# Side-chain substitutions in a minibinder against an ARID domain-containing protein

The target, an ARID domain-containing protein from Spiralia: LKQLYELSDDPKRKNFLDDLFSFMQKRGTPVNRIPIMAKQTLDLYELFQLVVSKGGLVEVINKKLWREVTKGLNLPSSITSAAFTLRTQYMKYLYPYECERLKLSTLSELQYAVDGNR

The starting design, an 88-residue minibinder: SRRAMRRRQMRAAFRLDRVLADKRATDAEFDDALEELVDAFAGDPEYGGKARRVRAIRSMRRKKKAAIDLGWEIMQDFPPEEGEEFLN

Backbone model:
Amino acid sequence: LKQLYELSDDPKRKNFLDDLFSFMQKRGTPVNRIPIMAKQTLDLYELFQLVVSKGGLVEVINKKLWREVTKGLNLPSSITSAAFTLRTQYMKYLYPYECERLKLSTLSELQYAVDGNR
Amino acid sequence: SRRAMRRRQMRAAFRLDRVLADKRATDAEFDDALEELVDAFAGDPEYGGKARRVRAIRSMRRKKKAAIDLGWEIMQDFPPEEGEEFLN
């Protein structure tokens, strides 16, 4: 987890990660492992900021914005599985926090968006 | 079955993704992965024709670019629960 804190000097990064990990611990779903993408630590802080800036997870799914999110993370655009991986990781590690803190969508709206894709 | 077809489609899409991301992959390996994708989507009304059109591109550079674009369309349609086994 320390690797996430060291990815930038932004003081808001530490505040976010502390709050996220505390929230997920209290929720009974602690963050125990940080996913690796393209041999890099997946930056949960930047991923959260990008998805929220686009209206939240449900909005990104509905408007199919994962390619744009991938670009914002400085990941290669040739890795099309990022559309799947980023969605899955956000749903696992970030979506409960997004719901609690920002209330941009509900679980029912997420389920509908996921079902509507296929 | 519908589930078996989707799993084959996912396997093909993830294989093509890995080949496209691997700078050491040969053009033959790319064409093989693309062929598997075309076969897996042959009966798919949305992607079957698109996959065949990508295969028909003569320029390898343009073919790979088109394969990336198609991959983004396909990957965003897969259900999140069903694709986890195809990630490393």

The site centers on target residues 77 to 91, a loop leading into a helix, with Lys64, Trp66, Arg67 and the terminal Arg118 nearby. The binder approaches it mainly through helices 1, 4 and 5. All structures and outcomes here are computational predictions, and none has been measured.

Each mutant is made from the current lead, initially the starting design, and compared with it. Residues belong to the binder unless identified as the target's.

## Asp17Val and Gly83Tyr

Asp17, in helix 1, hydrogen bonds to the backbone and side chains of target Thr80 and Ser81. Gly83, in helix 5, only grazes target Phe84. Changing them to valine and tyrosine is predicted to be severely damaging, and the mutant is discarded.

The complex cannot be modelled with confidence. Valine has no hydrogen-bonding side chain and tyrosine may crowd the space around Gly83, so either could be responsible.

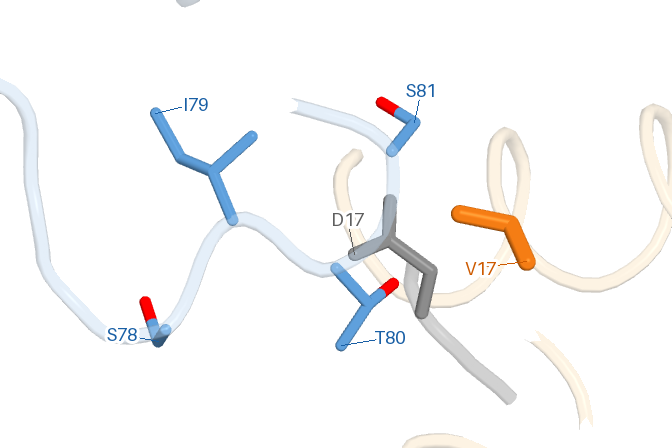
Asp17Val beside target Ser78, Ile79, Thr80 and Ser81, with the old side chain in gray, the new one in orange and target residues in blue. Each close-up shows one of several predicted models, with close polar atoms joined by dashes; the text goes by what most predictions agree on, which may be fewer bonds.

## Phe14Tyr and Leu87Met

Phe14, in helix 1, rests against target Ser81 and Phe84, and Leu87, in helix 5, also meets that phenylalanine. Tyrosine at 14 with methionine at 87 is expected to reduce affinity, so the starting design stays.

Tyr14 retains only target Ser81, while Met87 moves to target Gln111. Target Phe84 loses contact with both positions and with Phe78, though it gains Pro80. This rearrangement of nonpolar packing may explain the loss.

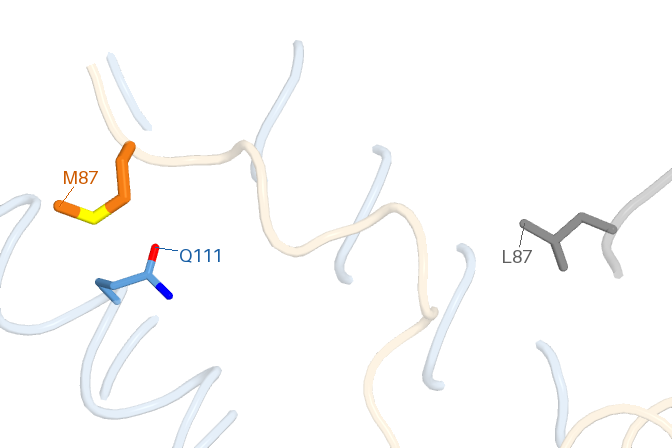
Leu87Met near target Gln111, with the old binder superimposed on the new pose.

## Glu46Arg and Glu84Val

Glu46 lies in a loop at the edge of target Arg118's reach, and Glu84, in helix 5, brushes target Phe84. Their replacement by arginine and valine is predicted to be tolerated, but brings no gain and is not kept.

Val84 packs against target Phe84, while Arg46 brings a positive charge near target Lys64. The effects may cancel, or both may be small.

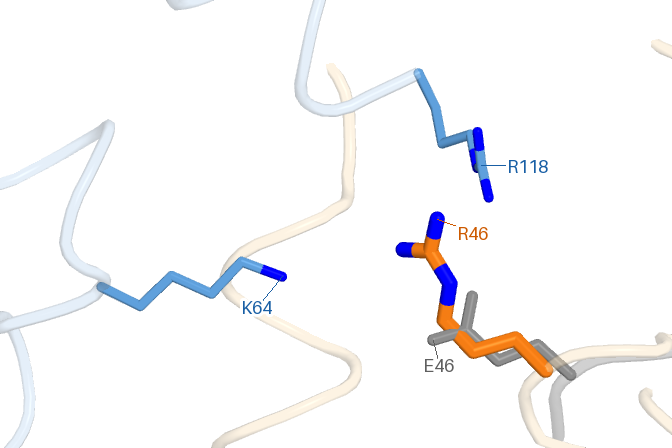
Glu46Arg with target Lys64 and Arg118.

## Phe14Leu and Gly83Ala

This mutant shrinks Phe14, which covers target Ser81 and Phe84, and adds a methyl group at Gly83, just within reach of the latter. The pair is predicted to be damaging and is dropped.

Ala83 packs on target Phe84, but Leu14 hardly reaches either former partner, and Phe78 also leaves the target ring. Lost aromatic packing is a plausible cause, although the substitutions are not tested separately.

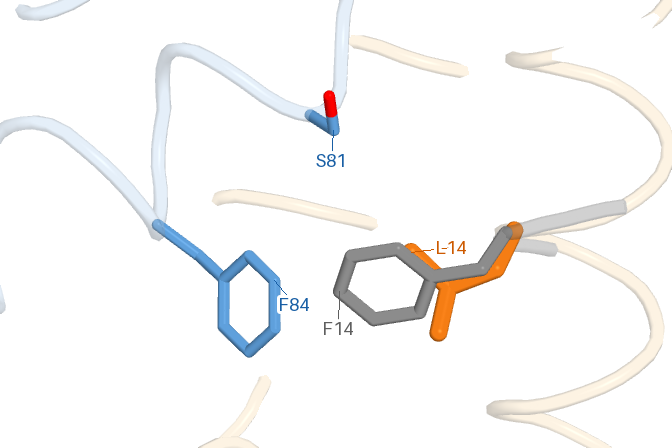
Phe14Leu with target Ser81 and Phe84.

## Asp39Asn and Gln76Glu

Asp39, in helix 2, has no consistent target contact. Gln76, in helix 4, lies against target Lys64, Trp66 and Ala83 and hydrogen bonds to the Trp66 backbone, while its own backbone bonds to target Arg87 and Asn117. Asparagine at 39 with glutamate at 76 is expected to enhance affinity, and this mutant becomes the current lead.

Glu76 preserves these contacts, Asn39 remains unengaged, and Arg6 and Phe78 now touch target Arg118. A negative charge may suit the basic surroundings of position 76, but the credit belongs to the pair.

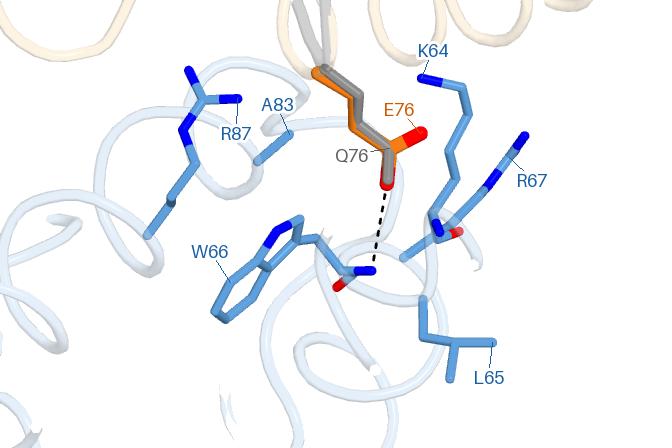
Gln76Glu among target Lys64, Trp66, Arg67, Ala83 and Arg87.

## Leu87Met

In the current lead, Leu87 contacts target Phe84 and Thr85. Methionine, now introduced alone, is predicted to leave affinity about the same, and leucine is retained.

Met87 keeps both partners and extends to target Thr88, so either nonpolar chain seems to fit. This points toward Phe14Tyr as the source of the earlier loss, though the background differs.

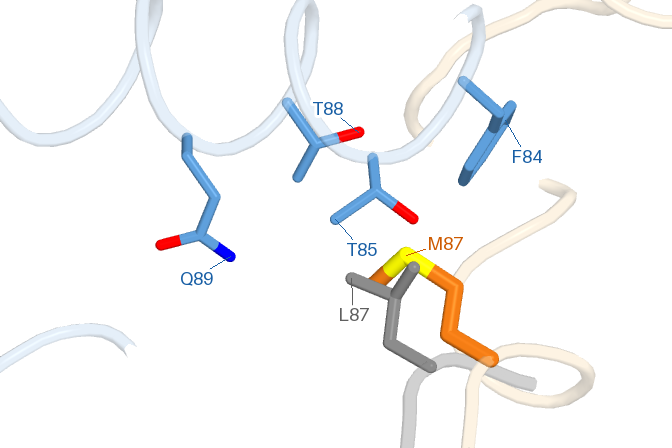
Leu87Met with target Phe84, Thr85, Thr88 and Gln89.

## Met75Ile

Met75, in helix 4, lies across target Thr80 and Ser81. Isoleucine here is expected to reduce affinity and is not adopted.

Ile75 adds contact with target Phe84, but Arg6 leaves target Arg118 and Leu87 leaves target Thr85. Isoleucine branches at its beta carbon, close to the helix backbone, and may shift the fit.

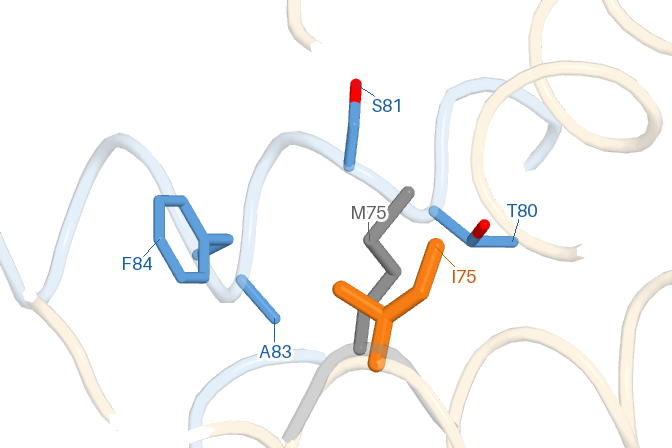
Met75Ile with target Thr80, Ser81, Ala83 and Phe84.

## Asp17Tyr

Asp17 sits against target Ile79 and hydrogen bonds to target Thr80 and Ser81. A large drop in affinity is expected when tyrosine takes its place, so the current lead stands.

Tyr17 touches target Ile79 and Ser81, but the hydrogen bonds vanish. Its hydroxyl is probably held too far out to serve a site that a short side chain reaches easily.

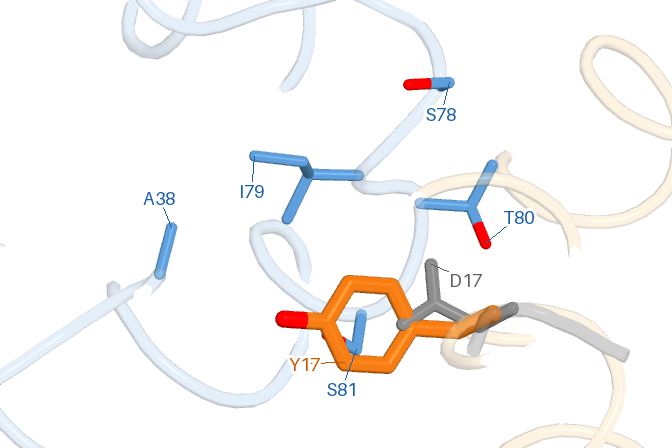
Asp17Tyr with target Ala38, Ser78, Ile79, Thr80 and Ser81.

## Gly71Ala

Gly71, in helix 4, makes only glancing contact with target Thr80. Substitution with alanine is predicted to be damaging, and glycine stays.

The methyl group packs on target Thr80, while Arg6 and Leu87 lose target Arg118 and Thr85, respectively. Alanine usually stabilizes a helix, but here even a small addition may hinder close approach.

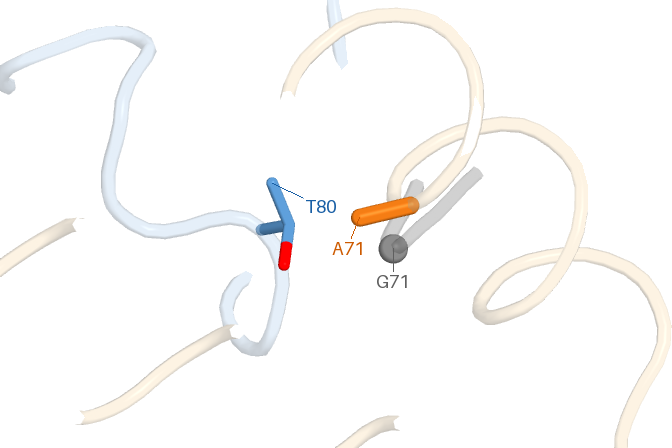
Gly71Ala beside target Thr80.

## Asp69Tyr

Asp69, in helix 4, forms a salt bridge with target Arg67. Changing it to tyrosine is expected to reduce affinity greatly, and the mutant is set aside.

Tyr69 packs against the arginine and hydrogen bonds to it, which apparently cannot replace the charge pair. Glu76 and Asp77 also lose their hydrogen bonds to the backbone of target Trp66 and Arg118, respectively.

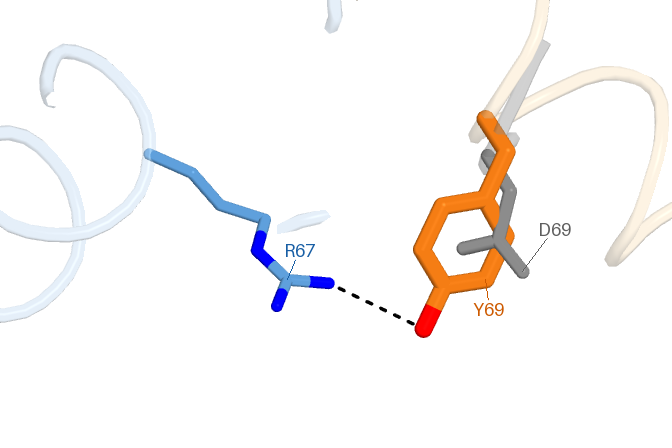
Asp69Tyr beside target Arg67.

## Phe78Tyr

Phe78, in the loop after helix 4, contacts target Phe84 and Arg118, and its backbone hydrogen bonds to target Arg87. Adding a hydroxyl to its ring is predicted to be damaging, leaving the current lead in place.

Tyr78 keeps these interactions and adds a hydrogen bond to target Arg118, while Leu87 loses target Thr85. The contacts do not readily explain the result.

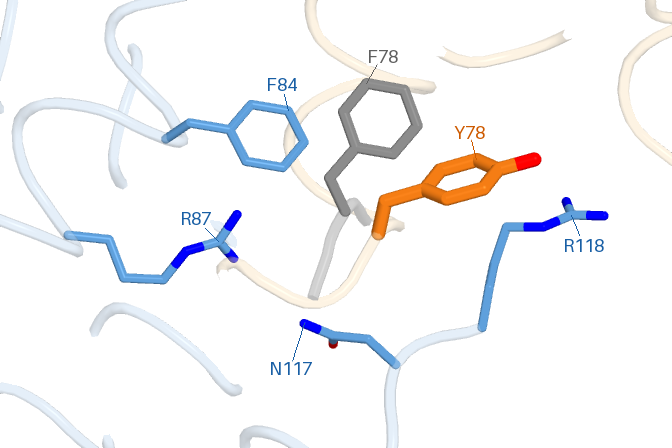
Phe78Tyr with target Phe84, Arg87, Asn117 and Arg118.

## Phe78Glu

The same ring, lying between target Phe84 and Arg118, is now exchanged for glutamate. Affinity is expected to fall sharply, and the substitution is rejected.

Glu78 retains only the backbone bond to target Arg87, and Asp77 loses its packing and backbone bond with target Arg118. Despite the nearby arginines, this position seems to call for a nonpolar side chain.

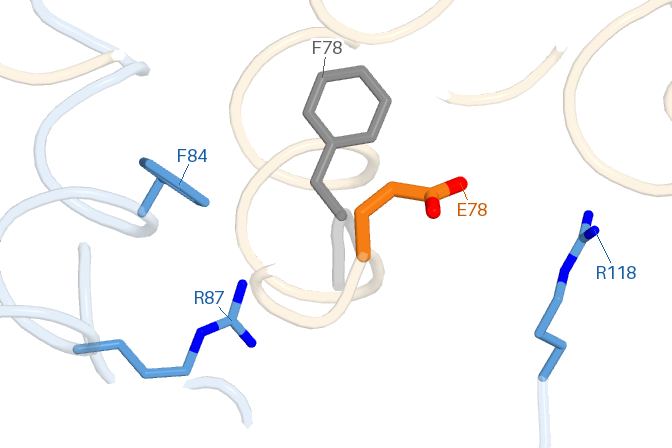
Phe78Glu with target Phe84, Arg87 and Arg118.

## Ile68Thr and Asp77Glu

In helix 4, Ile68 rests on target Ser78, and Asp77 holds target Arg118 through packing, a salt bridge and a backbone hydrogen bond. Threonine at 68 with glutamate at 77 is expected to reduce affinity, so neither is kept.

Thr68 only skims the target. Glu77 pairs with target Lys64 instead, its backbone bonds to target Asn117, and Arg6 and Asp44 also release target Arg118. Looser packing or this change of partners could account for the loss.

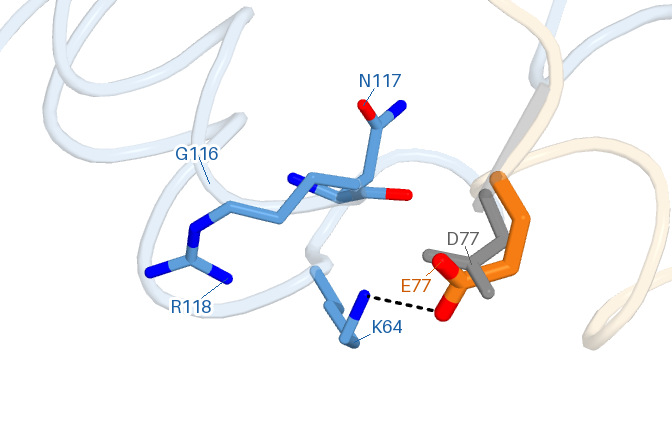
Asp77Glu with target Lys64, Gly116, Asn117 and Arg118.

## Glu46Phe

In the current lead, the loop residue Glu46 forms a salt bridge with target Arg118. Phenylalanine is predicted to be tolerated here, without enough benefit to be adopted.

Phe46 finds no lasting partner, and Asp44 also loses its bridge to target Arg118, while Trp72 gains contact with target Ile79. These peripheral charge pairs appear to contribute little.

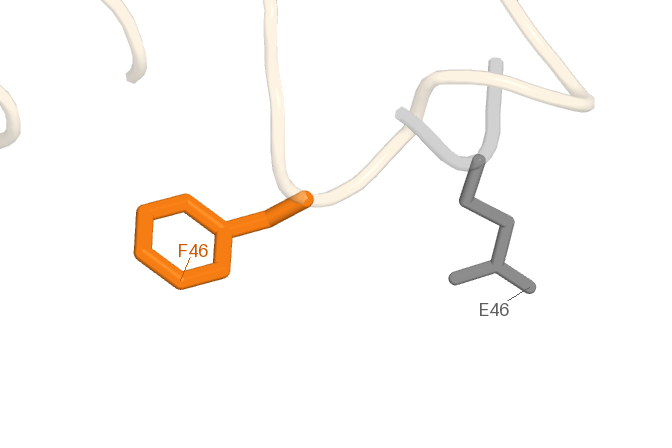
Glu46Phe, with the old binder superimposed on the new pose and no target residue close enough to draw.

## Phe78Tyr and Gly83Arg

Tyrosine again replaces Phe78, which touches target Phe84 and Arg118, this time with arginine at Gly83, on the fringe of target Phe84. The combination is predicted to be severely damaging and is discarded.

Tyr78 keeps only target Arg118, Arg83 has no stable contact, and Pro80 and Leu87 lose target Val114 and Phe84, respectively. Since Phe78Tyr alone costs less, Arg83 probably adds to the harm by displacing helix 5.

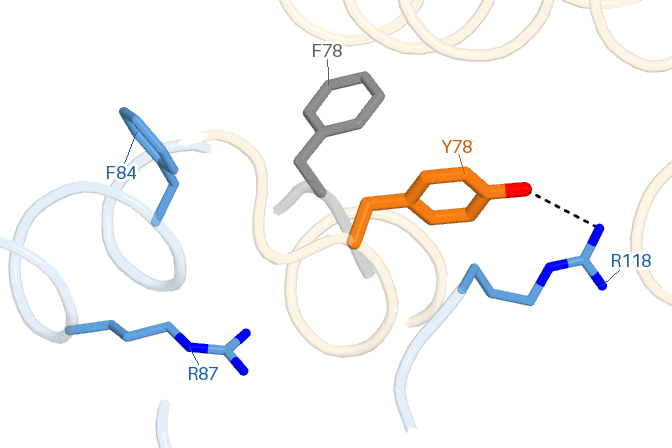
Phe78Tyr with target Phe84, Arg87 and Arg118.

## Asp17Ser

Serine offers a shorter, uncharged alternative to Asp17, the hydrogen-bonding partner of target Thr80 and Ser81. The substitution is predicted to be advantageous and joins Asp39Asn and Gln76Glu in the current lead.

Ser17 preserves the bonds to both backbone and side chains, although it no longer touches target Ile79. The site apparently needs a compact polar group, and a neutral one may cost less to withdraw from water.

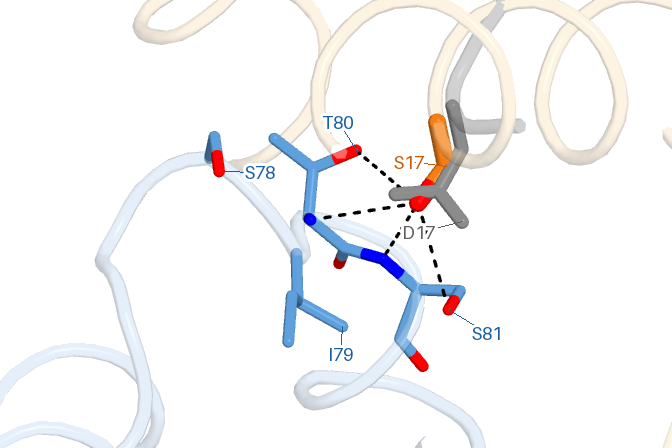
Asp17Ser with target Ser78, Ile79, Thr80 and Ser81.

## Phe78Leu

Phe78 now packs on target Phe84 and keeps its backbone bond to target Arg87. With leucine in its place, predicted affinity is essentially unchanged, and phenylalanine remains.

Leu78 maintains both interactions, though Ile68 loses contact with target Thr80. Alongside the tyrosine and glutamate results, this suggests that nonpolar character matters more here than aromaticity.

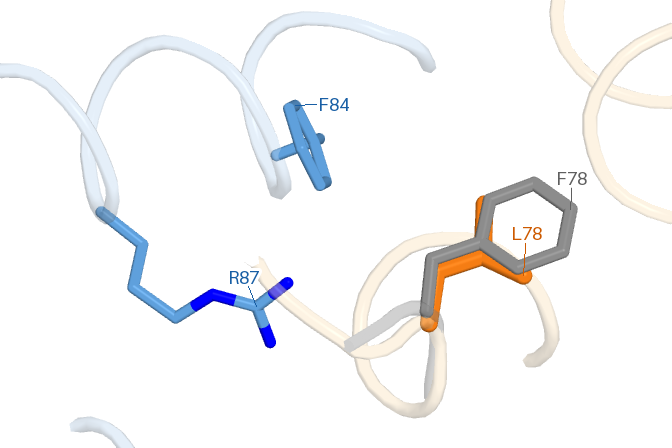
Phe78Leu with target Phe84 and Arg87.

## Met75Phe

Phenylalanine replaces Met75 where it lies over target Thr80 and Ser81. This is expected to enhance affinity, and the mutant takes over as the current lead.

Phe75 keeps both contacts and reaches target Phe84, which Phe78 relinquishes. Isoleucine reaches the same residues, so the benefit probably comes from shape: a flat aromatic ring without branching at the beta carbon.

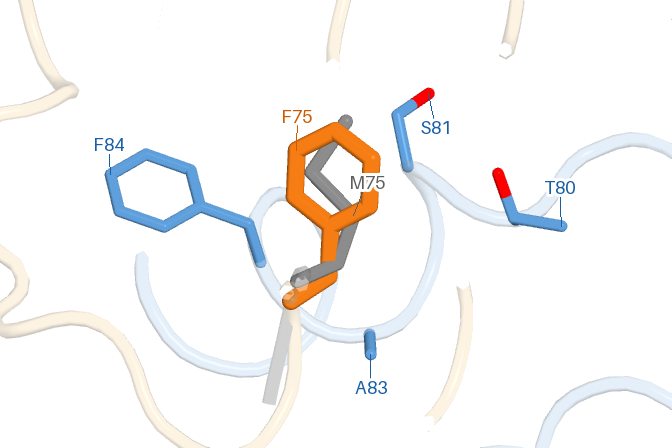
Met75Phe with target Thr80, Ser81, Ala83 and Phe84.

## What this target wants from a binder

The best design carries Asp17Ser, Asp39Asn, Met75Phe and Gln76Glu. Its interface is modelled with confidence, and its predicted affinity is far above that of the starting design.

Its sequence: SRRAMRRRQMRAAFRLSRVLADKRATDAEFDDALEELVNAFAGDPEYGGKARRVRAIRSMRRKKKAAIDLGWEIFEDFPPEEGEEFLN

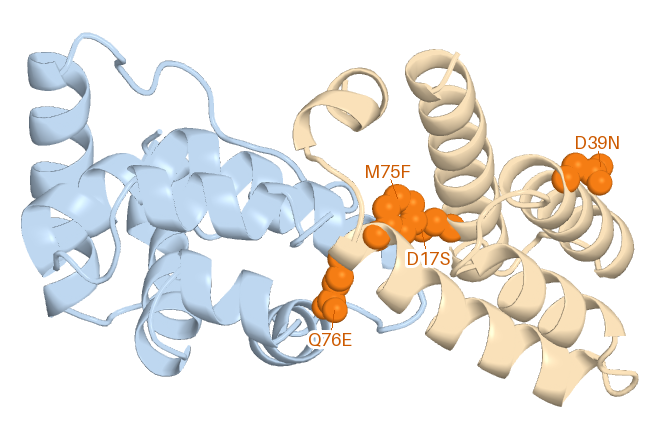
The final complex, with the target in pale blue, the binder in pale orange and side chains that differ from the start as orange spheres.

The predictions favor nonpolar packing around target Phe84, supplied by Met10, Phe14, Phe75 and Leu87. Phenylalanine is preferred at 75 and probably at 14, while leucine or methionine serves at 87, and phenylalanine or leucine at 78. Trp72 spans target Trp66, Arg67, Thr70, Ser77, Thr80 and Ala83, and Pro80 meets target Met91 and Val114, though neither binder residue is varied here.

The favored polar contacts are a small hydrogen-bonding side chain at 17, ideally serine, for target Thr80 and Ser81, and aspartate at 69 for target Arg67. Glu76 suits the surface around target Lys64 and Trp66, although it is tested only with Asn39. Ile68 and Asp77 are best retained, whereas position 46 appears permissive.

The predictions argue against bulk at 17, beta branching at 75, polar side chains at 78, and enlarging Gly71 or, less certainly, Gly83. An added contact is no assurance of better predicted binding, particularly when existing packing or hydrogen bonds give way to accommodate it.